Q: The target is a DUF1062 domain-containing protein from Clostridia, possibly a single domain of it: MKDIKWTIQYDRPPAPLRHCKKCNIRQEFVSSGQFRVNAQGKYLDIWLIYKCSCCSSTWNAAIYSRVNPGNLPPGMLSRFHSNDPSLAMQYAMDTGFLRLNGAQVQLPSYHVEGQVFRLADSPASTGPDSSMVLRIDNPYPLPLRVHAVLKSKLQLSQKRLDQLTQSGRIQCEDGRELKKSRTGNHIRLYITGVLIP

The starting design is a 76-residue minibinder: QDFTEKEVKLQLYNYARSKILSGESNDPDATIAEYVENNPEVLEFLEENGLSESIKKEIAAFTRKYFFEIDDEGFQ

Computed backbone of the complex, before any changes:
Amino acid sequence: MKDIKWTIQYDRPPAPLRHCKKCNIRQEFVSSGQFRVNAQGKYLDIWLIYKCSCCSSTWNAAIYSRVNPGNLPPGMLSRFHSNDPSLAMQYAMDTGFLRLNGAQVQLPSYHVEGQVFRLADSPASTGPDSSMVLRIDNPYPLPLRVHAVLKSKLQLSQKRLDQLTQSGRIQCEDGRELKKSRTGNHIRLYITGVLIP
Amino acid sequence: QDFTEKEVKLQLYNYARSKILSGESNDPDATIAEYVENNPEVLEFLEENGLSESIKKEIAAFTRKYFFEIDDEGFQ
Repeated sequence: MKDIKWTIQYDRPPAPLRHCKKCNIRQEFVSSGQFRVNAQGKYLDIWLIYKCSCCSSTWNAAIYSRVNPGNLPPGMLSRFHSNDPSLAMQYAMDTGFLRLNGAQVQLPSYHVEGQVFRLADSPASTGPDSSMVLRIDNPYPLPLRVHAVLKSKLQLSQKRLDQLTQSGRIQCEDGRELKKSRTGNHIRLYITGVLIP
Repeated sequence: QDFTEKEVKLQLYNYARSKILSGESNDPDATIAEYVENNPEVLEFLEENGLSESIKKEIAAFTRKYFFEIDDEGFQ
């Protein structure tokens, strides 16, 4: 069975929108890539530092508040202290994190890296070896719709994508309903009637 | 020095997010319950303040909507 991998790629992190006290209007904020870690008693406070895009006033977006250090994943505190760039980007891309901090945010633009393939009009025309597994990897915690990723990468009409879904030609390996599924960090799809390029 | 609601919400979200993104869980309610059961300081806060159902349900619903369901706010 053929196995193809797609990777979601992003151009830039989202720019959260919130009220800026100094500007006295809603403004976009930009991640500084810097964490702040403060210890108070047996607990830690950890923020990602944001700056108003207009006046550079600081907004500290809370990651953890009053967390016991033992509840952090191993090695995470060191990464916060060192301003690990990949960790900072993980939080900057996390729109759930930003929304819990009261910011308005939209998904960033993305594109899909990986081999394209075509689907036969009928699976009977391709023989029994036309099945494949498609792995979709999303390195950031963004809730992309599986249907949107498939539609854009394979250049499918909505009508054709719906037909492929209803017929079971594209299925989530874990049995979830494809039309309502998001990628998470990874998802595996079973696909039939694939035309080998 | 007691926790605040926000402090607990952040802990619950971070735990559930980690488990869902890794594929270890697809059930936010169960995942959050597991965290609370295994962190007695959080459990005590929630029970003492009568918040056990409200906060767990709020964060489970937020996480479920964000990661698993199509919503009107448009994570397109």

How does it sit?

A: Every structure and binding outcome here is predicted, not measured. Binder helix 1 lies against target A62 to V67 and the region from Y91 to L100, with binder E7 and R17 forming salt bridges to target R66 and D94. Helix 4 rests against target G96, L100 and P143, and the tail reaches target R182. This design is our reference until a variant scores above it.

Q: What does Y13G do to the binder?

A: Computed binding stays about the same. Tyrosine hydrogen-bonds to target D94 and covers G96, F97 and L100, while glycine holds no lasting contact. The contacts don't explain why that loss is tolerated.

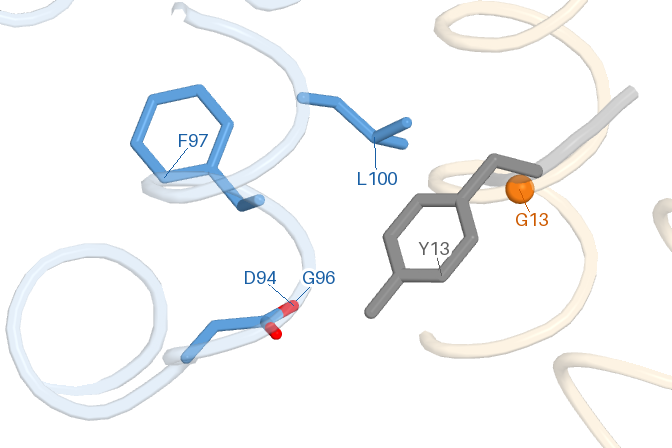
Y13G, with the old side chain gray, the new residue orange and target D94, G96, F97 and L100 blue. Dashes in these pictures mark polar contacts in a single prediction; the discussion ignores those that don't recur across predictions.

Q: And the double replacement F62Y/F68L?

A: It scores level with the reference. Y62 still covers target G96 and L100 and adds a hydrogen bond to the G96 backbone, while position 68 stays peripheral. Binder Y66 trades its bonds to target T95 for one to R99, so gains and losses may cancel.

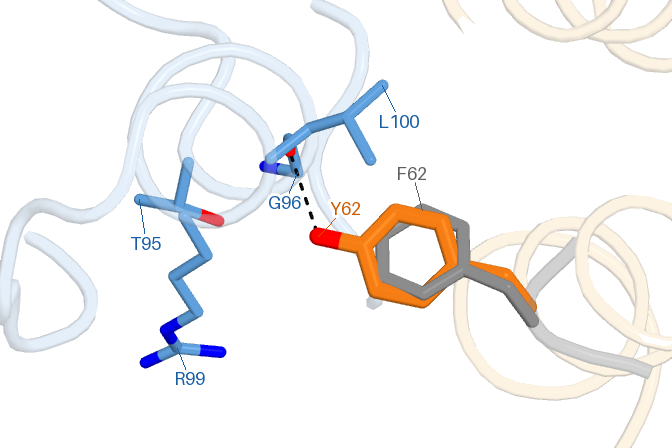
F62Y beside target T95, G96, R99 and L100.

Q: What about Y13H?

A: This variant is expected to be a weaker binder. Histidine keeps only the contact with target L100, losing the bond to D94. Glycine loses that too without penalty, so the cost may lie in histidine itself, perhaps a polar ring left without a partner.

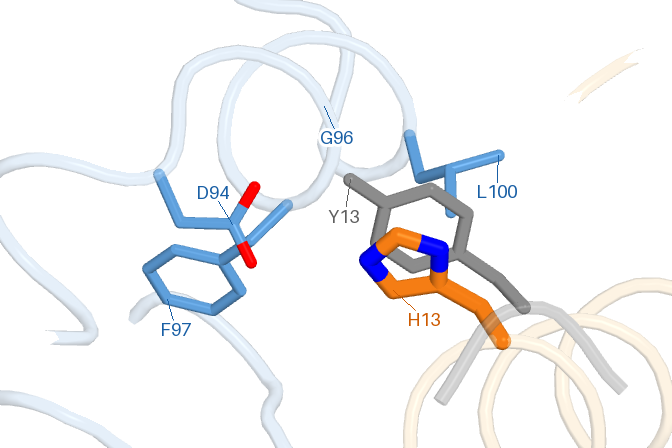
Y13H near target D94, G96, F97 and L100.

Q: How does E41V fare?

A: Predicted binding holds steady. The salt bridge to target K42 gives way to nonpolar contact with target Y43, suggesting that this charge pair is dispensable.

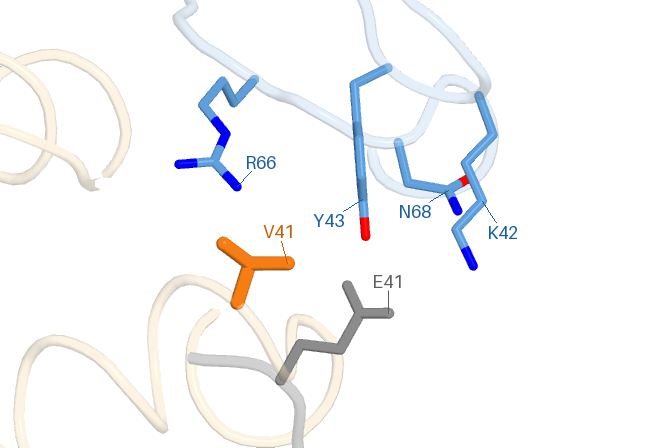
E41V with target K42, Y43, R66 and N68.

Q: What happens with F3Y?

A: Computed binding hardly moves. Phenylalanine in this binder loop leans against target Y43 and R66. Tyrosine leaves Y43 but stays against R66 and hydrogen-bonds to its backbone.

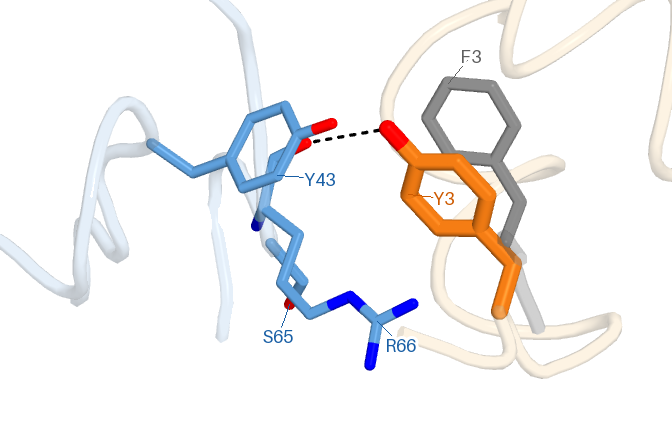
F3Y beside target Y43, S65 and R66.

Q: And F3I?

A: Computed binding goes down. Isoleucine also keeps target R66 and loses Y43, but adds no hydrogen bond, and binder E7 loses its salt bridge. A flat ring probably suits the arginine better than a short, branched chain.

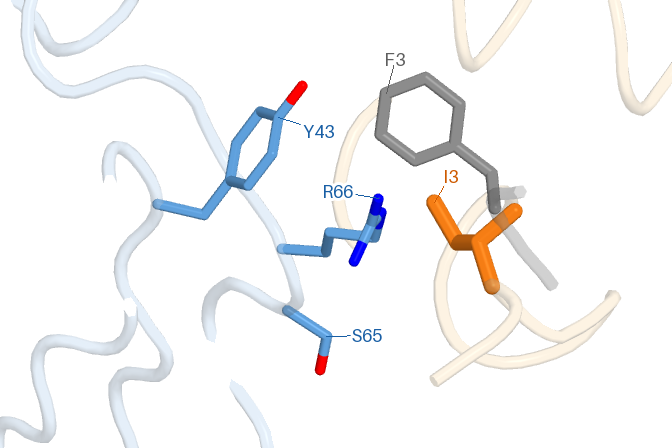
F3I beside target Y43, S65 and R66.

Q: What does E41D do?

A: It scores about the same as the reference. The shorter acid gives up the salt bridge to target K42 and hydrogen-bonds to target Y43, apparently an even exchange.

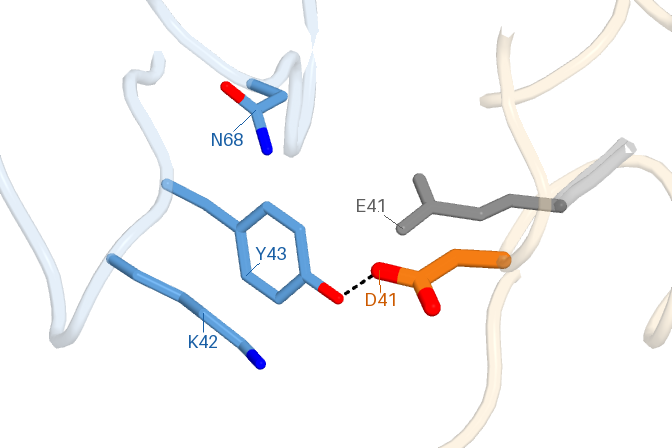
E41D with target K42, Y43 and N68.

Q: How about Q11M/F62K?

A: It is expected to be a far weaker binder. M11 loses glutamine's contact with target V67, and K62 merely grazes target L100, where phenylalanine covers both G96 and L100. A charge on that nonpolar patch is plausibly costly, but either replacement could be responsible.

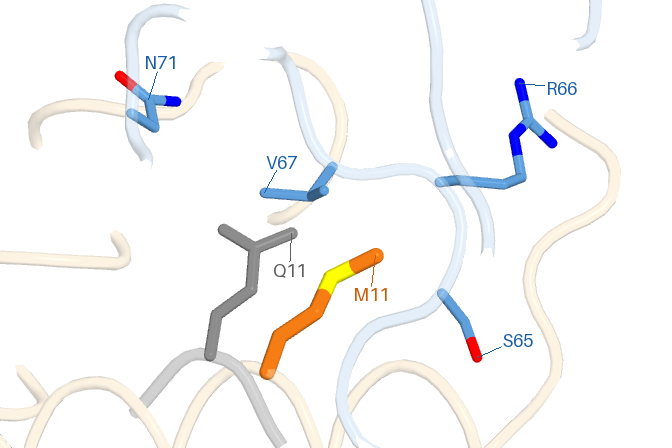
Q11M near target S65, R66, V67 and N71.

Q: And N39Y/F62M?

A: Predicted binding is essentially unchanged. Y39 keeps the hydrogen bond to target N71, rests against it and also bonds to the target G70 backbone. M62 preserves the contacts with target G96 and L100. Binder Y66 loses its bonds to target T95 and G96, which may offset the gains.

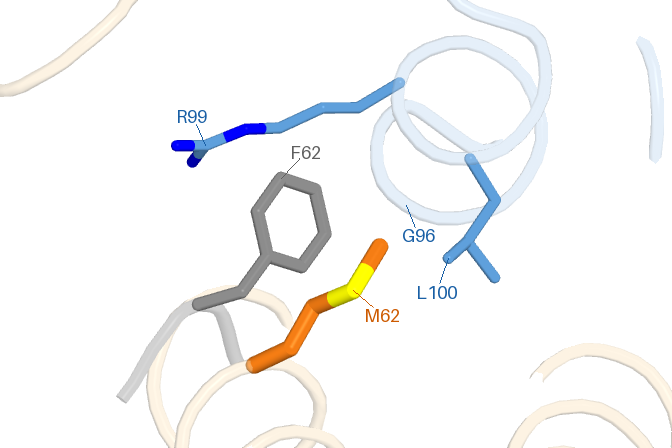
F62M beside target G96, R99 and L100.

Q: What comes of L10N?

A: It is predicted to weaken binding. Leucine sits against target A62, whereas asparagine only brushes A62, I63, S65 and L100. A smaller, polar amide seems a poor match for this largely hydrophobic spot.

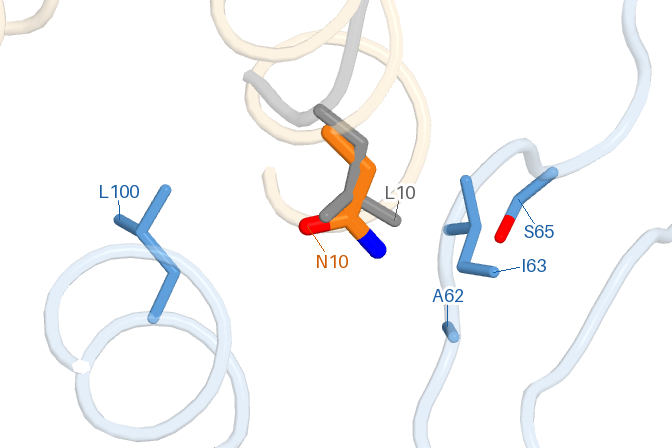
L10N among target A62, I63, S65 and L100.

Q: What about E7M?

A: It scores on a par with the reference. Methionine loses the salt bridge to target R66 but still lies along S65 and R66, so the side chain's reach may matter more than its charge.

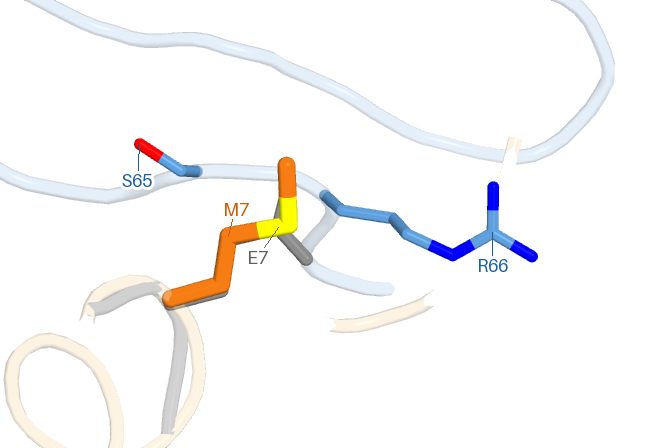
E7M with target S65 and R66.

Q: And F75V?

A: Computed binding shows little change. Phenylalanine touches target R99 and P143, and its backbone bonds to target R182. Valine maintains none of this, suggesting that the end of the tail contributes little.

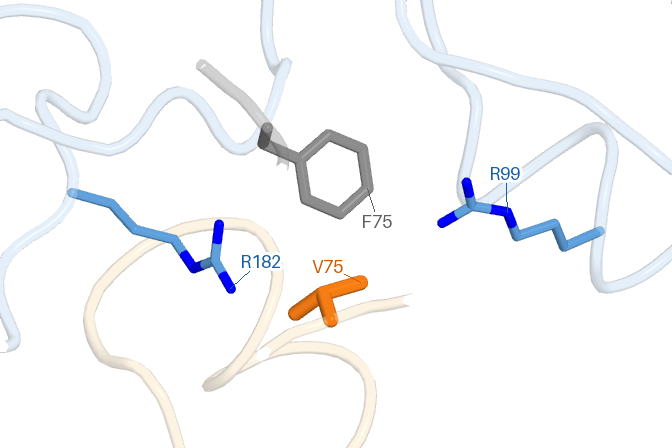
F75V near target R99 and R182, with the old binder laid onto the new pose.

Q: How does K65Y fare?

A: The modelled interface improves, and this variant becomes the reference. Lysine only skims target R182, a like charge. Tyrosine lies against that arginine and hydrogen-bonds to it through both side chain and backbone. Binder F68 and I70 also gain backbone-to-backbone bonds with target R182 and K180, although binder Y66 loses its bonds to target T95 and G96. Exchanging a positive charge for a ring probably lets this segment settle against the basic patch.

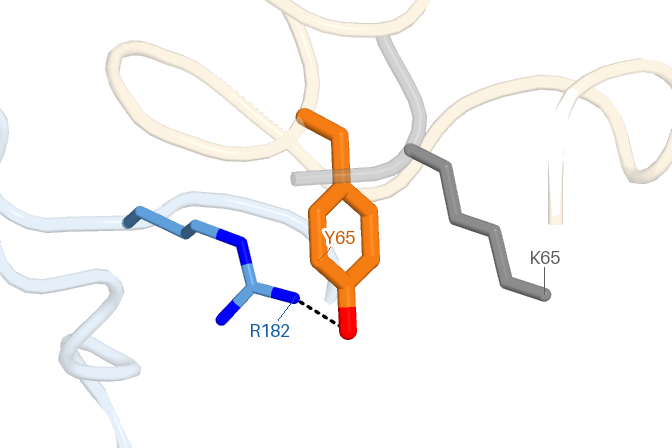
K65Y beside target R182.

Q: With K65Y carried forward, what does N39L do?

A: The modelled interface deteriorates. Asparagine has only a glancing contact with target N71 in this reference. Leucine rests against N71, while binder Y35 loses its own contact there. The target's amide may prefer a neighbour capable of hydrogen bonding, as asparagine and tyrosine both are.

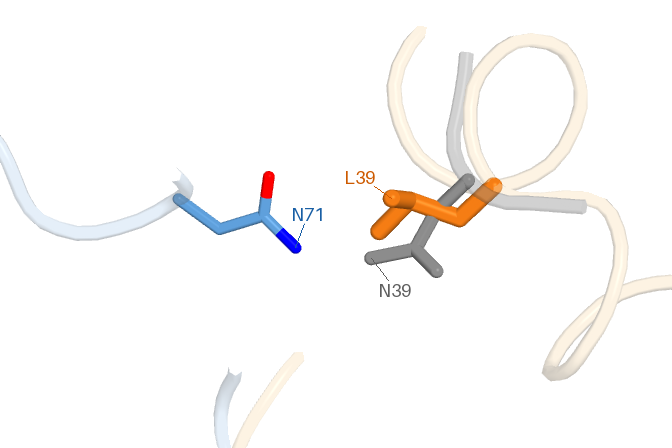
N39L beside target N71.

Q: What about F62M/E69G?

A: The pair is predicted to strengthen binding and joins K65Y in the reference. M62 keeps target G96 and L100 but drops R99. E69 only brushes the target's basic patch, whereas G69 bonds through its backbone to target R176, perhaps helped by glycine's flexibility. Binder K6 and K9 gain contacts with target N101 and L100, while binder R17 and Y65 lose some of theirs. Neither replacement appears alone, so the credit belongs to the pair.

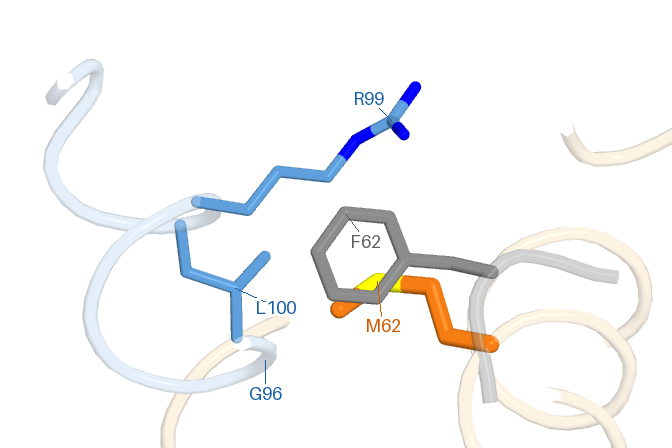
F62M with target G96, R99 and L100.

Q: And E41D/T63M on that background?

A: Computed binding stays about level, so the reference stands. D41 keeps the hydrogen bond to target Y43 and loses the salt bridge to K42. Neither threonine nor methionine at binder position 63 makes a persistent contact.

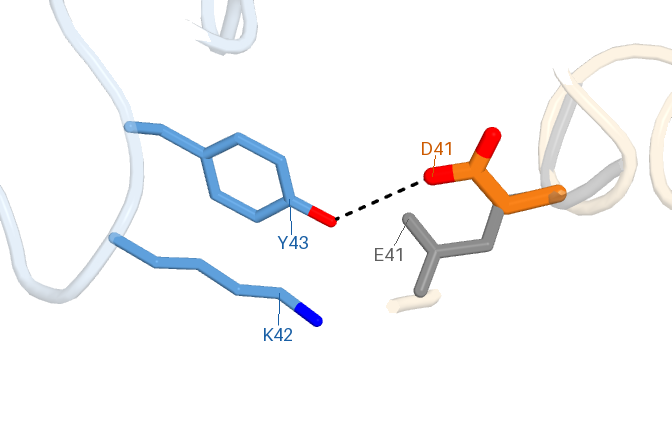
E41D with target K42 and Y43.

Q: Which design comes out best overall?

A: K65Y/F62M/E69G, which has a confidently modelled interface and is expected to be a far stronger binder than the start: QDFTEKEVKLQLYNYARSKILSGESNDPDATIAEYVENNPEVLEFLEENGLSESIKKEIAAMTRYYFFGIDDEGFQ

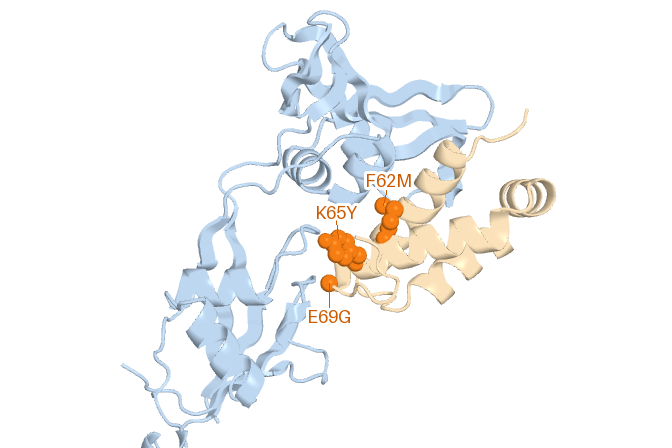
The whole final complex, target pale blue and binder pale orange, with the K65Y/F62M/E69G replacements as orange spheres.

Q: So what does this target want from a binder?

A: The predictions favor an aromatic ring at binder position 3 against target R66, a hydrophobic side chain at 10 against target A62, and tyrosine over lysine at 65 against target R182. At 62 they favor methionine or an aromatic ring over target G96 and L100, with methionine scoring best alongside glycine at 69. Binder Q11, N14, R17 and Y66 also carry the modelled interface, meeting target V67, Y91, D94 and P143 respectively, though none is varied alone.

The salt bridges from binder positions 7 and 41 and the ring at 75 each appear dispensable. The predictions disfavor isoleucine at 3, asparagine at 10, histidine at 13, leucine at 39 and, most strongly, the combination Q11M/F62K.